User: The target is phosphoribosyl-ATP pyrophosphatase, an enzyme of histidine biosynthesis.

Its sequence: MNDDAPDPADADPAPAPADAEQTPDSEILDDLFAVIESRKAELPADSYTASLFTHEKGDNAVLEKLGEETTELVLAAKDDDTEEIAHEAADIVYHMLVLLSMKGMDLEDLRRELQERY

The starting 92-residue minibinder: SNYTAEELDRIIERLDRMLSGEDRALIGLIVLRALKTSRSPEEFRRNLQVEVSEVAREFGVDERYLRRKHNIFEEMYRMKKLRRAVAPDRWV

The predicted pose of the binder on its target:
Amino acid sequence: MNDDAPDPADADPAPAPADAEQTPDSEILDDLFAVIESRKAELPADSYTASLFTHEKGDNAVLEKLGEETTELVLAAKDDDTEEIAHEAADIVYHMLVLLSMKGMDLEDLRRELQERY
Amino acid sequence: SNYTAEELDRIIERLDRMLSGEDRALIGLIVLRALKTSRSPEEFRRNLQVEVSEVAREFGVDERYLRRKHNIFEEMYRMKKLRRAVAPDRWV
Repeated sequence: MNDDAPDPADADPAPAPADAEQTPDSEILDDLFAVIESRKAELPADSYTASLFTHEKGDNAVLEKLGEETTELVLAAKDDDTEEIAHEAADIVYHMLVLLSMKGMDLEDLRRELQERY
Repeated sequence: SNYTAEELDRIIERLDRMLSGEDRALIGLIVLRALKTSRSPEEFRRNLQVEVSEVAREFGVDERYLRRKHNIFEEMYRMKKLRRAVAPDRWV
């Protein structure tokens, strides 16, 4: 499973072509969640994502990151720093997806909630 | 700047270790209260200073300690911006 598991970021299957990376990826959240699940299953030694799943503080590590990233997003917004806003927002989304994985949830759970409330 | 990505990572790690989970929680509260009470970026920055004092008083925390921790958090935030300018972050 670990070395040959399908993973959008890994060599098996083939990496996305360079042209695909130049256009908006409408499924980037699905791809990112798949990579997170792969790291959870494989736990490679030098992966930041894997380190979150093995952290001695448990899910508190991810929850602390979410609080910190939100604080930094507020700072970036008050500075009107659009590049930093995007960076902090992406970090929040990423850590939210890790939390979902930690809780045995998936992206469909999030989509369902959004669909019910928009 | 002449800092390498590795040097910035080391600086950020050092700053990160100086902040406890409780420090971060109080800093988050300071920022949100300053946001709630402000109507401009200038007022927000002034209100941060006020809320450091108010949160320290309300939670029985030494004000100089909390102000130092808030400053460490701000410095770490700036170092992360420099680090990003050197090379993109990867989540791996």

What is the site like?

Model: It is mostly helical. The target's Thr71, Val74 and Leu75 offer a packing surface, bordered by Lys78 and the acidic Glu68, Glu72 and Glu84. The binder's tail reaches another patch around target Leu32 and Tyr94. All structures and outcomes here come from computation, not measurement.

User: Could you say whether Glu74Val+Arg84Gln in the binder is favourable for binding?

Model: It is predicted to be neutral, so the start remains the incumbent. In binder helix 4, Val74 gives up a marginal contact with target Leu75. Gln84 loses arginine's salt bridge to target Glu84 but hydrogen-bonds to His87, which may compensate.

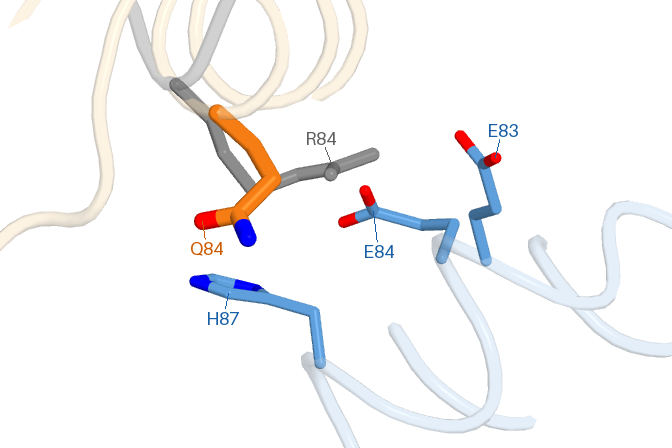
Arg84Gln with target Glu83, Glu84 and His87, showing the old side chain in gray, the new in orange and target residues in blue. Here and below, any dashes link polar atoms that lie close in one sampled model; the description keeps to bonds found in a majority of the models.

User: True or false: Phe73Ile strengthens binding.

Model: False; predicted binding gets weaker. Phe73, in binder helix 4, lies against target Glu68, Thr71 and Glu72. The variant has no reliable pose, but a shorter, branched side chain plausibly covers that stretch less well than a flat ring.

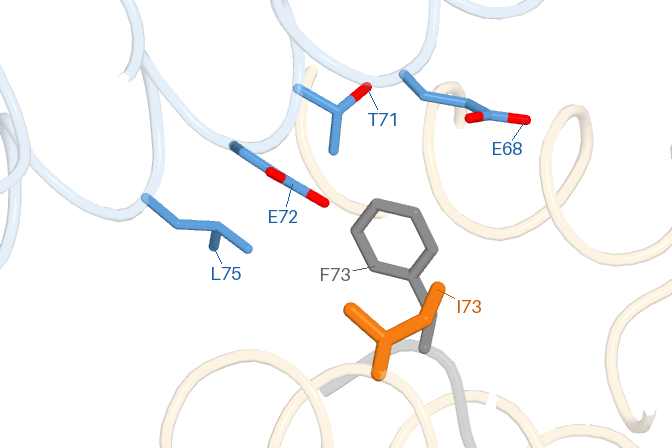
Phe73Ile with target Glu68, Thr71, Glu72 and Leu75.

User: Is binding preserved in the Asp89Asn variant?

Model: Yes, essentially preserved in the prediction. This tail residue loses its hydrogen bond to target His87 and, in a shifted pose, only grazes target Pro15 and Ala16. That bond appears dispensable.

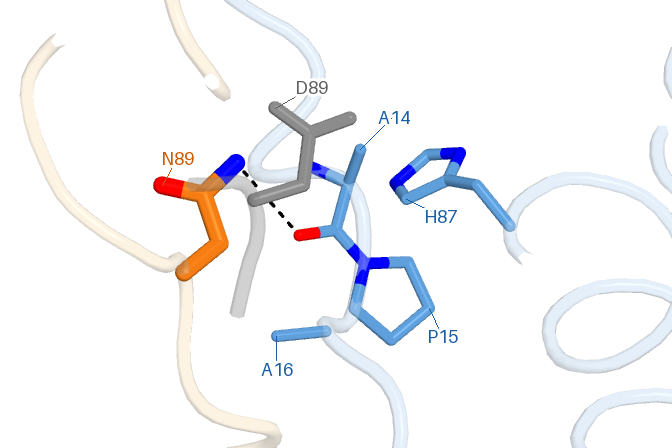
Asp89Asn with target Ala14, Pro15, Ala16 and His87.

User: State how Phe44Ala+Phe73Trp alters the interaction.

Model: The modelled interaction is diminished. Phe44, in binder helix 3, rests on target Val74, Leu75 and Lys78. Alanine removes that ring, while tryptophan enlarges the one beside target Thr71. Either could hurt, and the new contacts are uncertain.

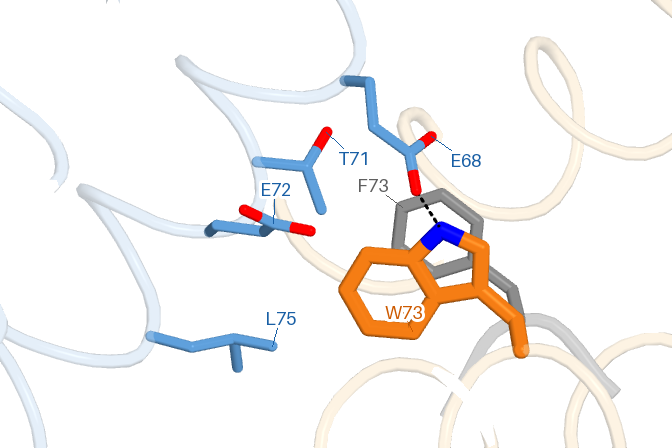
Phe73Trp with target Glu68, Thr71, Glu72 and Leu75.

User: Is Phe44Tyr a favourable change?

Model: No, it is predicted to be unfavourable. No dependable pose shows why, but the added hydroxyl may lack a partner near the target's nonpolar Val74 and Leu75.

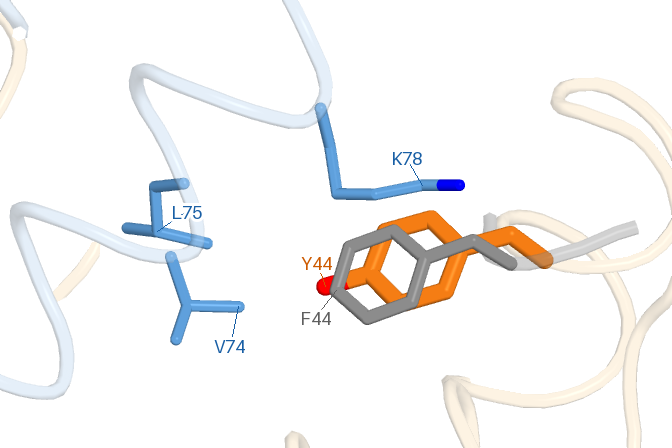
Phe44Tyr with target Val74, Leu75 and Lys78.

User: True or false: Leu35Phe+Lys81Arg strengthens binding.

Model: False; computed binding weakens. Leu35, in binder helix 2, meets target Val74 and Lys78, while Lys81, in helix 4, forms a salt bridge with target Asp81. Arginine keeps the charge, so crowding by phenylalanine is plausible, but the pose is uncertain and neither mutation is isolated.

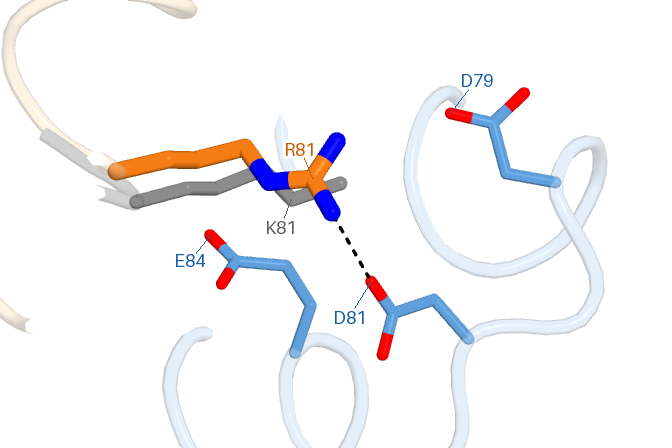
Lys81Arg with target Asp79, Asp81 and Glu84.

User: Is binding preserved with Tyr77His+Trp91Asn?

Model: No, it is predicted to fall. Tyr77, in binder helix 4, lies against target Glu72, Leu75 and Glu84. The tail's Trp91 nestles among target Leu32, Ala90, Asp91 and Tyr94 and hydrogen-bonds to Asp91. The variant cannot be placed reliably, but smaller polar residues probably sacrifice packing at one or both spots.

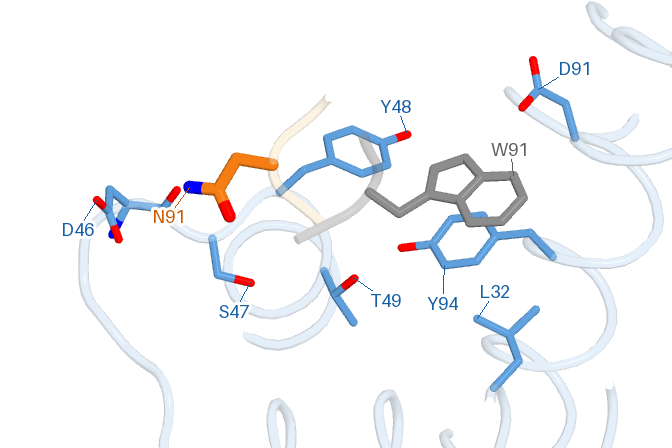
Trp91Asn, laid onto the incumbent's pose, with target Leu32, Asp46, Ser47, Tyr48, Thr49, Asp91 and Tyr94.

User: State how Phe44Ile+Glu74Trp alters the interaction.

Model: The computed interaction is diminished. Both original residues lie near target Leu75. Isoleucine may not replace the ring's packing, or tryptophan may crowd the interface; without a trustworthy pose, the cause stays open.

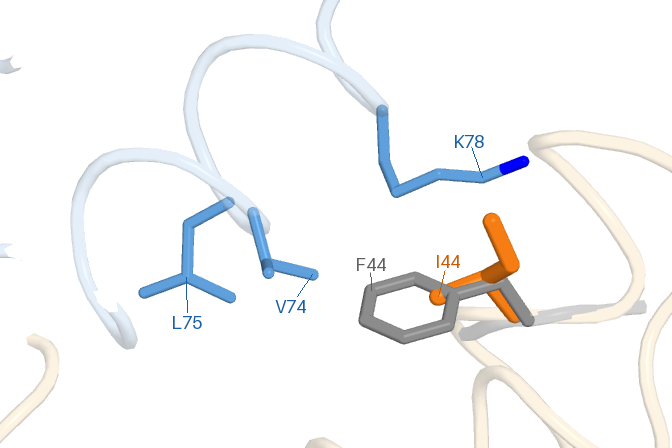
Phe44Ile, laid onto the incumbent's pose, with target Val74, Leu75 and Lys78.

User: Could you say whether Lys81Asn+Trp91Ala is favourable?

Model: No, the prediction is unfavourable. Asparagine lacks the charge that pairs with target Asp81, and alanine lacks the ring that packs against target Leu32 and Tyr94. Either loss could matter, and the variant's placement is unresolved.

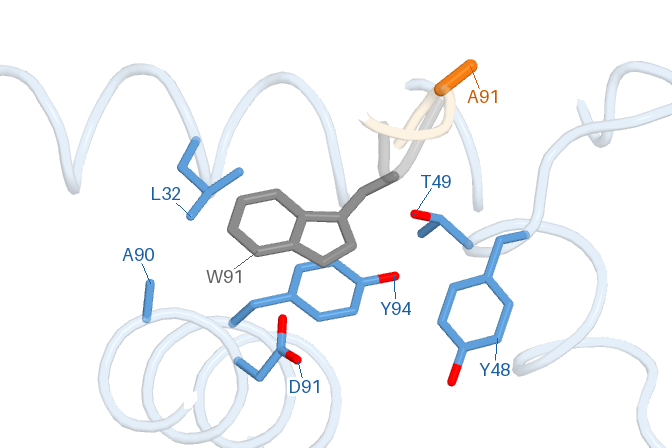
Trp91Ala with target Leu32, Tyr48, Thr49, Ala90, Asp91 and Tyr94.

User: True or false: Glu74Gln+Lys80Tyr strengthens binding.

Model: False; binding is expected to weaken. Lys80, in binder helix 4, forms salt bridges with target Glu68 and Glu72, despite the target's nearby Lys65. Losing that charge seems likelier to matter than altering the peripheral binder Glu74, though no reliable pose or single mutation confirms it.

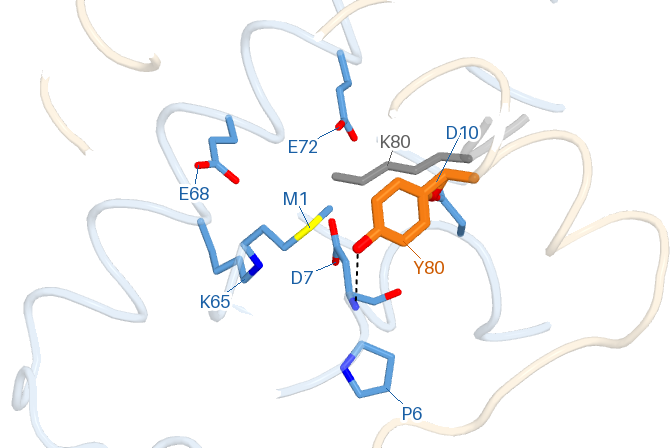
Lys80Tyr with target residues including Lys65, Glu68 and Glu72.

User: Is binding preserved in the Leu35Ala+Leu48Gln variant?

Model: Preserved and improved, by prediction, making this the incumbent. The pose shifts: Ala35 loses leucine's contact with target Val74 but still meets Lys78, now hydrogen-bonding to it through its own backbone. Gln48, in helix 3, brushes target Leu75, where leucine has no steady contact.

Elsewhere, binder Ser38 gains hydrogen bonds to target Lys78 and binder Leu32 meets target Val74, while binder Arg45 loses its salt bridge to target Asp79. Alanine may let the helix settle closer, though either mutation could contribute.

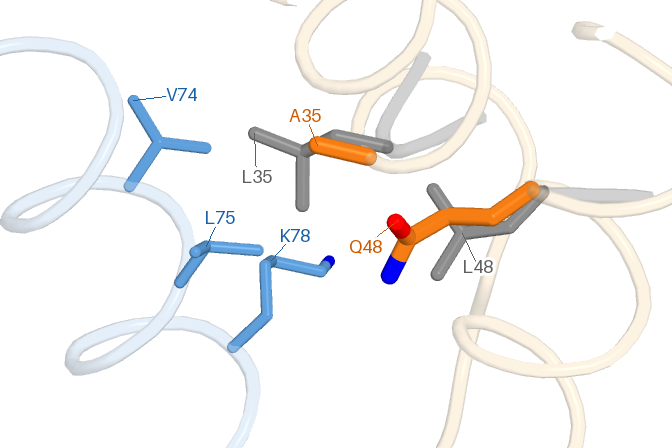
Leu35Ala+Leu48Gln, with the old binder laid onto the new pose, beside target Val74, Leu75 and Lys78.

User: State how Glu74Met alters the interaction.

Model: The predicted interaction is enhanced, and the mutation joins the incumbent. Binder Glu74 has no stable target contact by now, whereas methionine packs against target Leu75 as the pose shifts. A flexible, nonpolar chain probably suits that leucine better than a carboxylate.

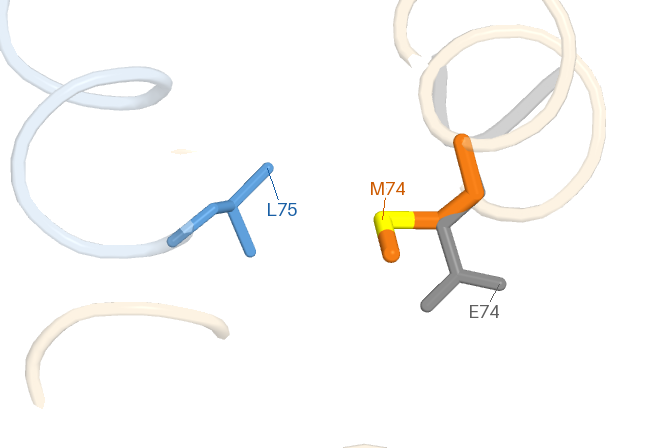
Glu74Met with target Leu75.

User: Is Ala35Tyr a favourable change?

Model: No, it is predicted to be strongly unfavourable. Tyrosine reaches target Val74 and Lys78, but the backbone hydrogen bond to Lys78 disappears. Bulk here probably holds the binder's backbone away.

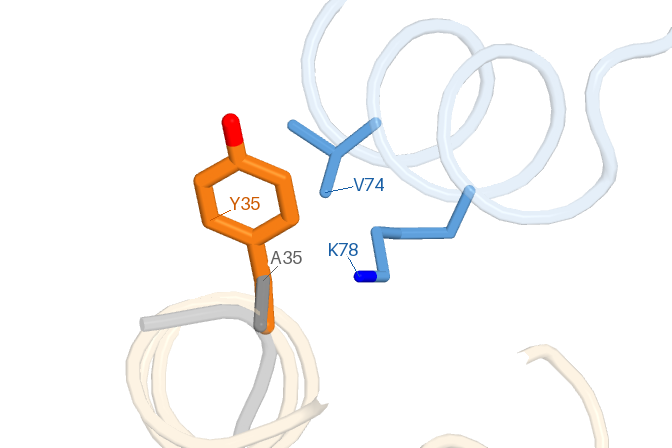
Ala35Tyr with target Val74 and Lys78.

User: True or false: Arg24Lys+Met76His strengthens binding.

Model: True, modelled binding improves, and both mutations enter the incumbent. Lys24, in binder helix 2, keeps arginine's salt bridge to target Glu68 and adds packing against it. In helix 4, methionine skims target Glu68, while histidine skims Glu72 too. The pair may fit this acidic patch better, but neither earns the credit alone.

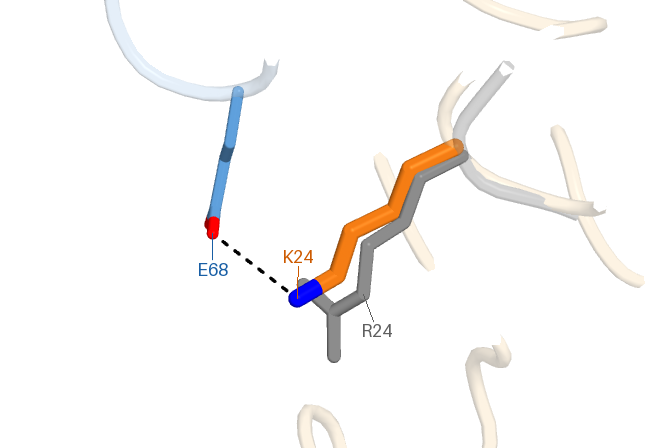
Arg24Lys with target Glu68.

User: Is binding preserved with Ala25Met+Leu29Ile?

Model: Yes, predicted binding is essentially preserved, and the incumbent stays. Neither helix 2 position holds a lasting target contact before or after, which may explain the indifference.

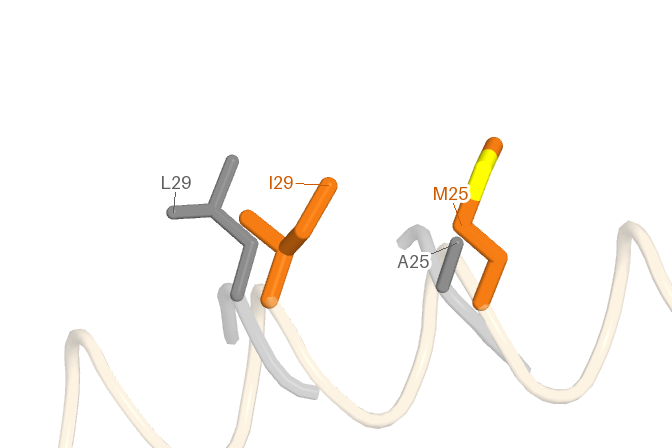
Ala25Met+Leu29Ile, with no target residue near enough to draw.

User: State how Asp16Ser+Asp89Pro alters the interaction.

Model: It leaves the computed interaction about the same, so neither is kept. Serine removes a negative charge in binder helix 1 near target Glu68, and proline, like the aspartate it replaces, only brushes target His87. Relieving that repulsion brings no evident gain in this pairing.

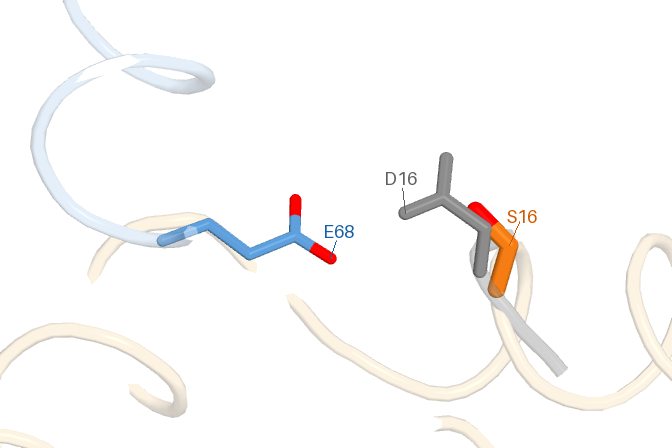
Asp16Ser with target Glu68.

User: Could you say whether Phe44Trp is favourable?

Model: It is predicted to be neutral, so the incumbent keeps Phe44. Tryptophan retains the packing against target Leu75 and Lys78 and adds a hydrogen bond to Asp79. Binder Ser38 loses one to target Lys78, perhaps cancelling the gain.

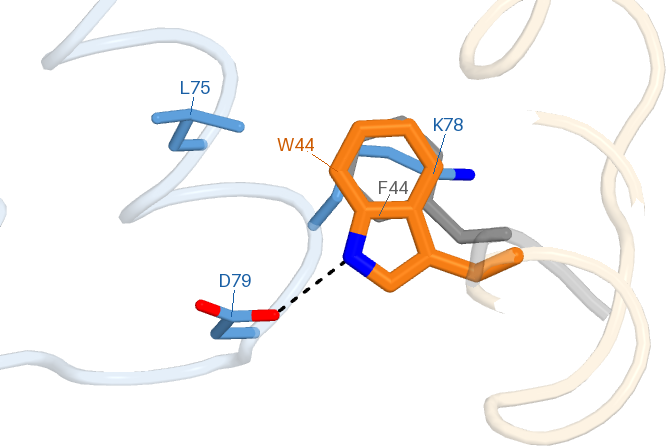
Phe44Trp, with the old binder laid onto the new pose, beside target Leu75, Lys78 and Asp79.

User: Which design is best overall?

Model: The incumbent, carrying Arg24Lys+Leu35Ala+Leu48Gln+Glu74Met+Met76His. Its predicted binding is far better than the start's, and its interface is modelled with confidence.

Its sequence: SNYTAEELDRIIERLDRMLSGEDKALIGLIVLRAAKTSRSPEEFRRNQQVEVSEVAREFGVDERYLRRKHNIFMEHYRMKKLRRAVAPDRWV

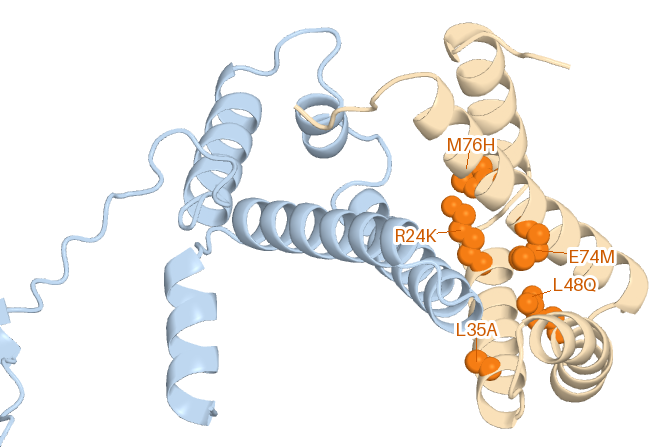
The whole final complex, with the target pale blue, the binder pale orange and side chains that differ from the start as orange spheres.

User: What does this target want from a binder?

Model: The predictions favour nonpolar cover around target Thr71, Val74 and Leu75, supplied by binder Val31, Phe73, Met74 and Phe44, where tryptophan is also tolerated. They favour a small residue at binder position 35, whose backbone joins Ser38 in hydrogen-bonding to target Lys78.

Positive side chains complement the target's acids: binder Lys24 and Lys80 pair with Glu68, and Lys80 also with Glu72. Binder Tyr77 and Trp91 provide broad aromatic packing, the latter beside target Leu32 and Tyr94. Support for these charges and rings comes only from contacts and paired mutations. Binder positions 16, 25, 29, 84 and 89 appear more forgiving.

The predictions argue against a bulky ring at binder position 35, tyrosine at 44 and isoleucine at 73, and, less certainly, against shrinking the rings at 44, 77 and 91 or removing the charges at 80 and 81.